# Fitting a minibinder to a NUMOD4 domain-containing protein

A methionine on a target helix is the centerpiece of this site, flanked by other hydrophobic residues and a rim rich in lysine and arginine. The target is a NUMOD4 domain-containing protein from Bacteroidota, possibly just one domain of it. All structures and outcomes here are predictions, with no binding measurements behind them.

Target: MIKSYPKEIWKELDYASKSGLRYAVSNFGRVVSYASTLEEGNEIKCGINKGYKVLRRSYVKDGRSYREALYVHKLVAELFLPKQSDDKSYVLHQNFVKNDNRVINLKWANKHELEEHQNHNPKVISDRKRLKEHNKLHQYKLDEAKVKVLKRKILDPNRRTRLKMIARMFGVSEMQLHRIKTGENWGHVKP

Starting 64-residue binder: MKLLTDEQKEILLEGAIYIISYYKKRLSKKEFDEWFDEYAKILQKVMLFMTEKQQIEFLEKILQ

In silico complex, binder last:
Amino acid sequence: MIKSYPKEIWKELDYASKSGLRYAVSNFGRVVSYASTLEEGNEIKCGINKGYKVLRRSYVKDGRSYREALYVHKLVAELFLPKQSDDKSYVLHQNFVKNDNRVINLKWANKHELEEHQNHNPKVISDRKRLKEHNKLHQYKLDEAKVKVLKRKILDPNRRTRLKMIARMFGVSEMQLHRIKTGENWGHVKP
Amino acid sequence: MKLLTDEQKEILLEGAIYIISYYKKRLSKKEFDEWFDEYAKILQKVMLFMTEKQQIEFLEKILQ
């Protein structure tokens, strides 16, 4: 038996039921199935796909069984959230909680807006800081030992490798390579 | 962070020498330079998982 929360509103999904059941979604992101009345129905515990709440269903077409996942946040947005323009085809969770599908937490967005929203996600920010700190500690950079190798290669009269390739492998520009060859840079380092 | 063993570094070095030679024989000079510009960036990132000694040996041997 289903009792609505205060201010909870239900809308029936407009598609053919395979089991003869009807389905409704609320503005709070609840999903129910029912035969005759919503109040006599059962709340569906929906699946999870990458943190998103999904209504999974099977259907038969041309004798074959097919499966699809209907994202609950998309269903809620389609039913309850006015769409401002057709270029906004994504639905984002304003508080970054993927299973908080209350319509007040949902917003239509284009791809750029979704990506900008994700840049403010505390998880994304934290992951970037860890990656940045890791790269800072283990960054490839030129040092005296590498410059010794570099100088041996660029000053070898029998060298077969083009200077452009050597520069690229050592992570320097051709101008930087020239300055190293002339001694303008790293002049104190002997090969 | 887990660093490469000497054996893993040698496998990568042998593979890099092979693939550089493979494309040098098959690409035009312009096409090879464009490819190598990207491949060198990849190898520099792989070198972040090497000790300084391994990096020096890799750089010494990768281009003849």

That methionine, target M169, initially meets binder F36, L43, L59, I62 and L63. Below, changed residues belong to the binder and their contact partners to the target. Each variant builds on the current lead, and its changes are kept only if it takes the lead.

## E14Q

Q: E14, in binder helix 1, has no lasting target contact. What happens when it becomes glutamine?

A: Predicted affinity rises, making this the current lead. The pose shifts, but Q14 also lacks a stable partner, so the contacts do not explain the gain.

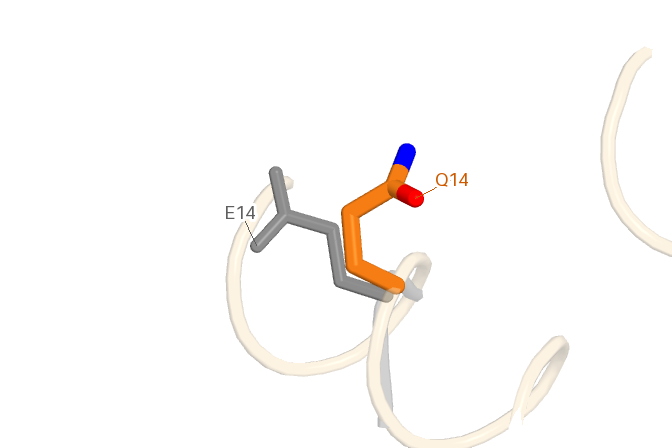
E14Q has no target residue near enough to draw; close-ups show old side chains in gray, new ones in orange and target residues in blue. In every panel, a dashed line is a polar contact in that particular model; some don't hold up in repeat predictions, and the text doesn't count them.

## K24Q, Q44H, E52H and I56V

Q: K24 has no regular partner, Q44 touches Y140 and hydrogen-bonds to the R168 and M169 backbone, E52 lies near D143, and I56 rests against A145 and K146. How does changing all four fare?

A: The variant is superior by the score and becomes the current lead. Q24 reaches M165, H44 contacts Y140 and M169 while keeping the M169 backbone bond, and V56 only grazes the target. H52 hydrogen-bonds to D143, plausibly relieving repulsion between two acids, though no change is isolated.

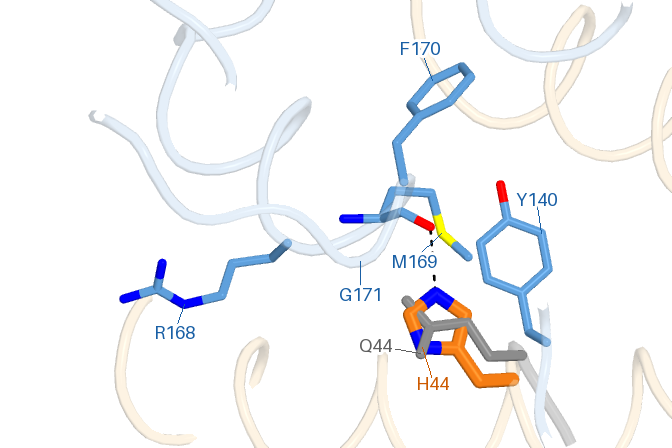
Q44H with target Y140, R168 and M169.

## Q24E, H44N, H52E and L59F

Q: Q24 touches M165, H44 meets Y140 and M169, H52 bonds to D143, and L59 nestles among Y140, K146, M169 and F170. What do these replacements do?

A: Predicted binding is weaker. N44 hydrogen-bonds to Y140 and the target backbone, and F59 keeps leucine's neighbors. However, E24 loses M165 and E52 again sets an acid beside D143, either of which could be responsible.

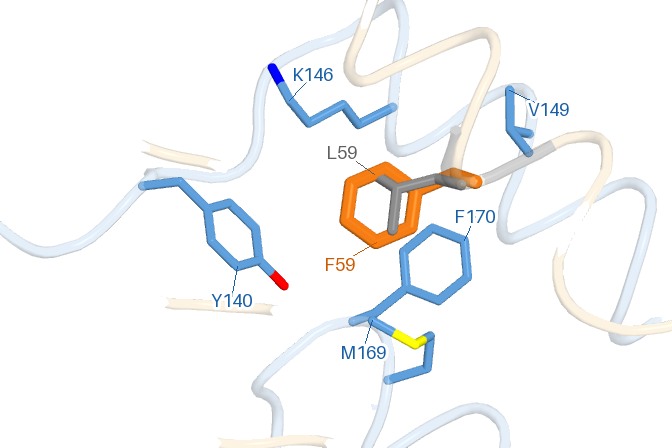
L59F among target Y140, K146, V149, M169 and F170.

## Q24K, K29E, D33E and E60K

Q: Q24 contacts M165 and K29 lies against R162, while D33 forms salt bridges with R162 and K164, and E60 with R152. What comes of rearranging these charges?

A: Predicted affinity falls sharply. In a shifted pose, E29 and E33 pair with R162, but the K164 and R152 bridges disappear and K24 leaves M165. Those losses may outweigh the new pairing.

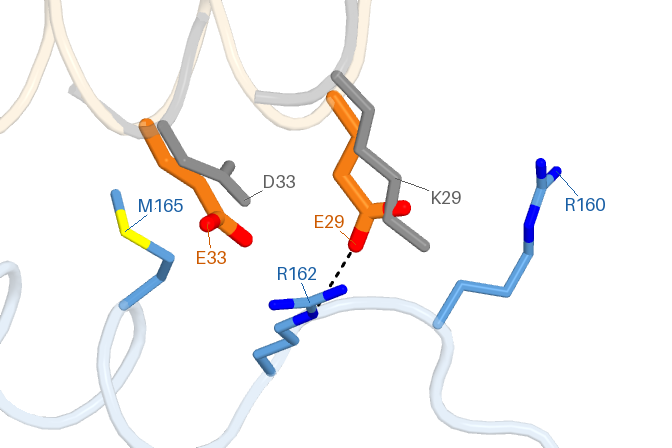
D33E and K29E with target R160, R162 and M165.

## L43E

Q: L43, in binder helix 2, presses against M169. How does glutamate do here?

A: It is expected to reduce affinity greatly. E43 hardly reaches M169, and the pose moves. A carboxylate is costly to strip of water, so it probably suits this nonpolar contact poorly.

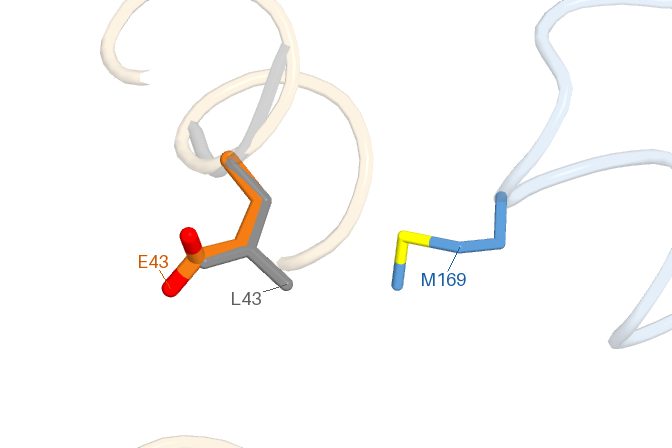
L43E beside target M169.

## H52F and Q64N

Q: H52 hydrogen-bonds to D143, and the backbone of terminal Q64 bonds to T161. What follows from changing both?

A: The variant is far inferior by the score. N64 adds bonds to T161, while F52 merely brushes Q139, D143 and K146. Phenylalanine cannot replace histidine's hydrogen bond, a plausible cause that the paired change leaves unconfirmed.

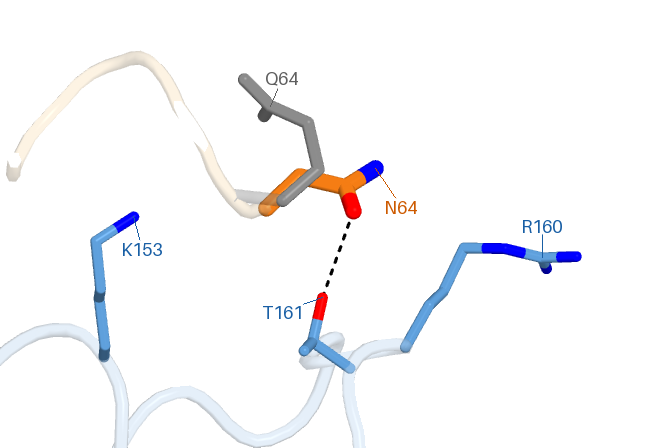
Q64N with target K153, R160 and T161.

## L59V and Q64S

Q: L59, in binder helix 3, contacts Y140, K146, M169 and F170, and Q64 bonds to T161. What if both shrink?

A: Predicted binding is much weaker, and the binder cannot be placed reliably. Valine may underfill leucine's space and favors helices less, but no dependable contacts support that inference or exclude a role for serine.

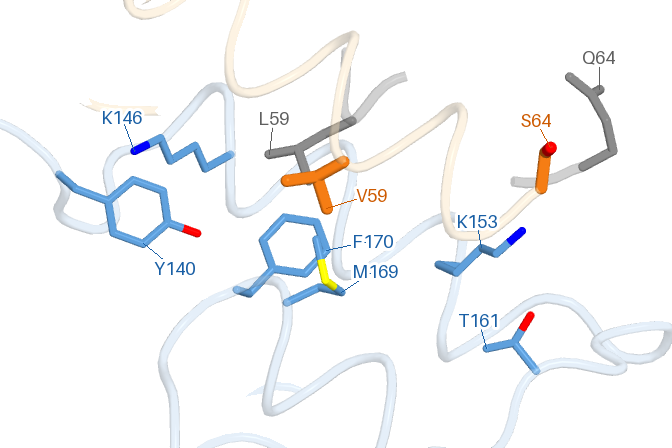
L59V and Q64S with target Y140, K146, T161, M169 and F170.

## F36V and I62Y

Q: F36 lies across M165 and R168, and I62 touches M169. How do a smaller residue at 36 and a larger one at 62 fare?

A: Predicted affinity drops steeply. V36 touches K164 and M165, Y62 finds no lasting partner, and binder D33 loses its R162 bridge. Disrupted packing around R168 and M169 probably contributes, through either change.

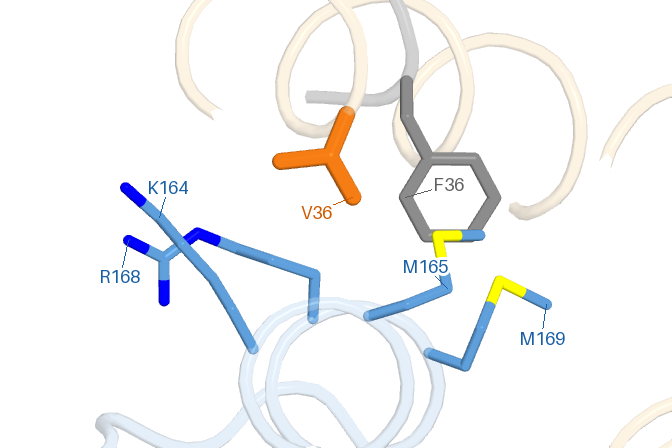
F36V with target K164, M165, R168 and M169.

## D33V

Q: D33, in binder helix 2, pairs with both R162 and K164. What does valine do in its place?

A: This change is expected to reduce affinity substantially. V33 still touches K164 but cannot form salt bridges, suggesting that the negative charge is what matters here.

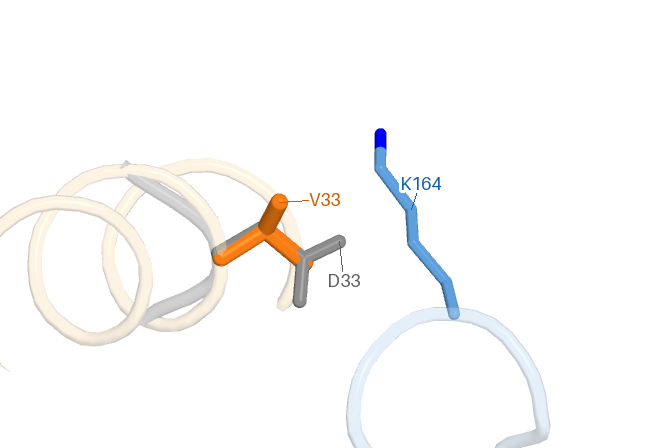
D33V beside target K164.

## K29Q and I62V

Q: K29 sits against R162, also positive, and I62 contacts M169. What do glutamine and valine bring?

A: Predicted binding is stronger, and the variant becomes the current lead. Q29 and V62 retain those partners, although binder Q64 loses its T161 bond. Relief of charge repulsion is a likely reason, but valine's share cannot be separated.

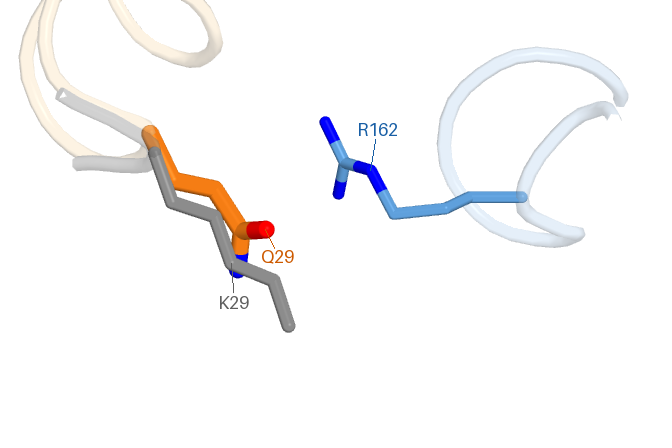
K29Q beside target R162.

## L48P

Q: L48, late in binder helix 2, leans on Q139. How does proline compare?

A: It is inferior by the score. P48 touches Y140 instead, and binder D33 loses its K164 bridge. Proline lacks a backbone amide hydrogen and may distort the helix.

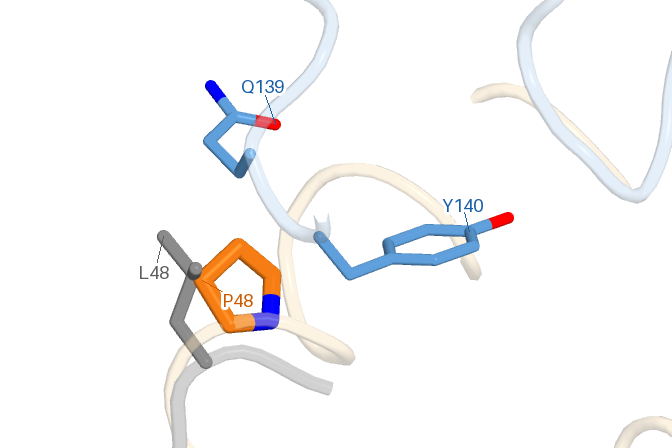
L48P with target Q139 and Y140.

## A40Q, L43I, H44A and V56L

Q: A40 touches R168, L43 meets M169, H44 engages Y140 and the M169 backbone, and V56 skims A145, K146 and V149. What does reshaping this face do?

A: Predicted affinity falls a long way. Q40 bonds to the R168 backbone and L56 settles against A145 and K146, but I43 loses M169 and A44 scarcely reaches Y140. The central losses seem to outweigh the additions.

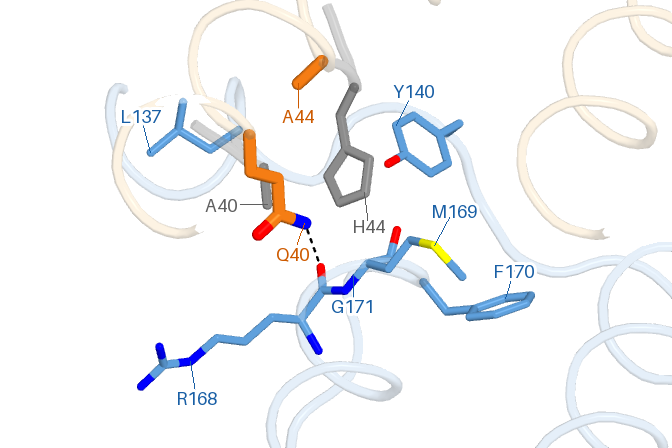
H44A and A40Q with target Y140, R168 and M169.

## Q24Y, F36L, L48F and Q55M

Q: Q24 touches M165, F36 spans M165, R168 and M169, L48 meets Q139, and Q55 hydrogen-bonds to K146. How does this combination fare?

A: It is far inferior by the score, and no trustworthy pose emerges. Losing the F36 ring or the Q55 bond might matter, but there are no contacts to judge by.

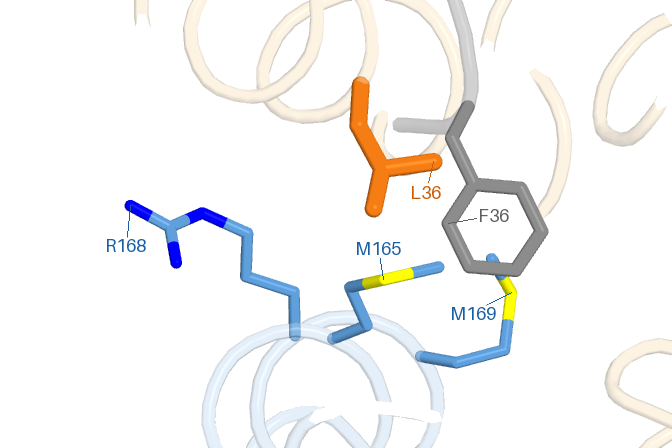
F36L with target M165, R168 and M169.

## K2E

Q: K2, in the binder's opening loop, has no consistent partner. What does reversing its charge do?

A: Predicted affinity is essentially unchanged, so the current lead stays. E2 also makes no lasting contact, which probably explains the indifference.

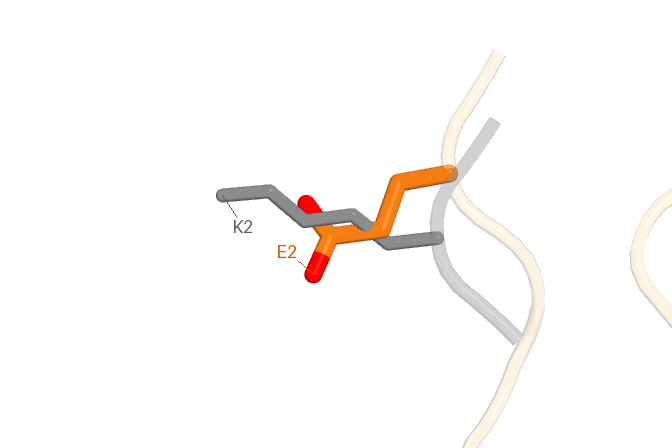
K2E, with no target residue near enough to draw.

## H44Q and E60K

Q: H44 engages Y140 and the M169 backbone, while E60 touches V149 and pairs with R152. What happens when both change?

A: Predicted binding weakens greatly. Q44 keeps those partners and adds an R168 backbone bond, whereas K60 puts a positive charge beside R152. Turning attraction into repulsion is the likelier cause, though it is not tested alone.

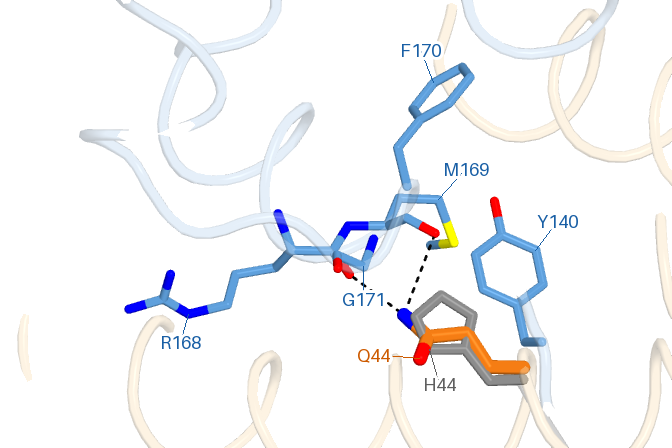
H44Q with target Y140, R168 and M169.

## K2E and E7K

Q: Neither K2 nor E7, in binder helix 1, stays in touch with the target. What if they trade charges?

A: Predicted affinity falls. Neither new residue gains a partner, and binder D33 loses its packing against K164. Since K2E alone is neutral, E7K or the combination seems responsible, but the contacts do not show why.

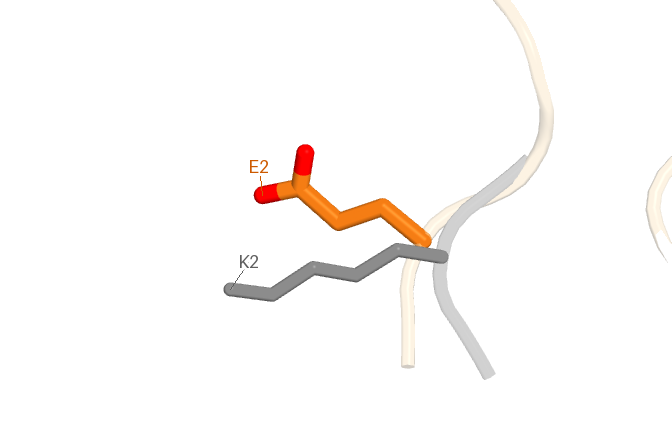
K2E, with no target residue within drawing range.

## What this target wants

The best design is the K29Q and I62V variant, which also carries E14Q, K24Q, Q44H, E52H and I56V. Its predicted binding is far stronger than the starting design's, and its interface is modelled with confidence.

Final binder: MKLLTDEQKEILLQGAIYIISYYQKRLSQKEFDEWFDEYAKILHKVMLFMTHKQQVEFLEKVLQ

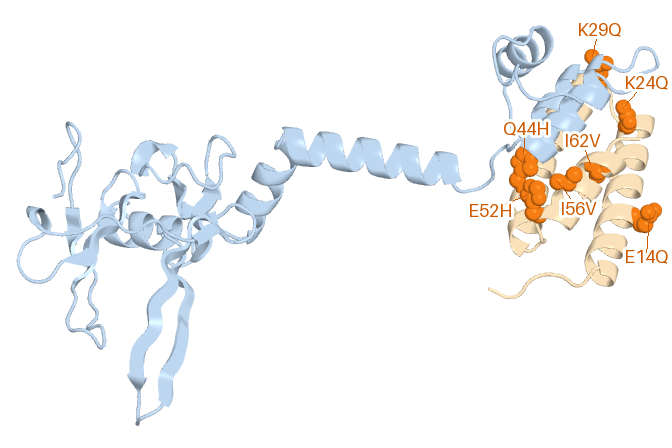
The final complex, with the target pale blue, the binder pale orange and side chains that differ from the start as orange spheres.

The predictions favor a hydrophobic face over target M165, M169 and F170, supplied by binder F32, F36, L43, L59, V62 and L63. The evidence is clearest for a nonpolar residue at 43; support for an aromatic at 36 and leucine at 59 comes from combined changes.

Around that face, they favor complementary polar groups: acids at binder 33, 37 and 60 facing target R162 and K164, R168, and R152 respectively, with only position 33 tested alone. The favored combinations also place neutral Q29 beside target R162, H44 against target Y140, and a hydrogen-bonding H52 beside target D143.

They argue against charge at binder 43, proline at 48, like charges facing across the interface, and giving up central packing for extra contacts nearby.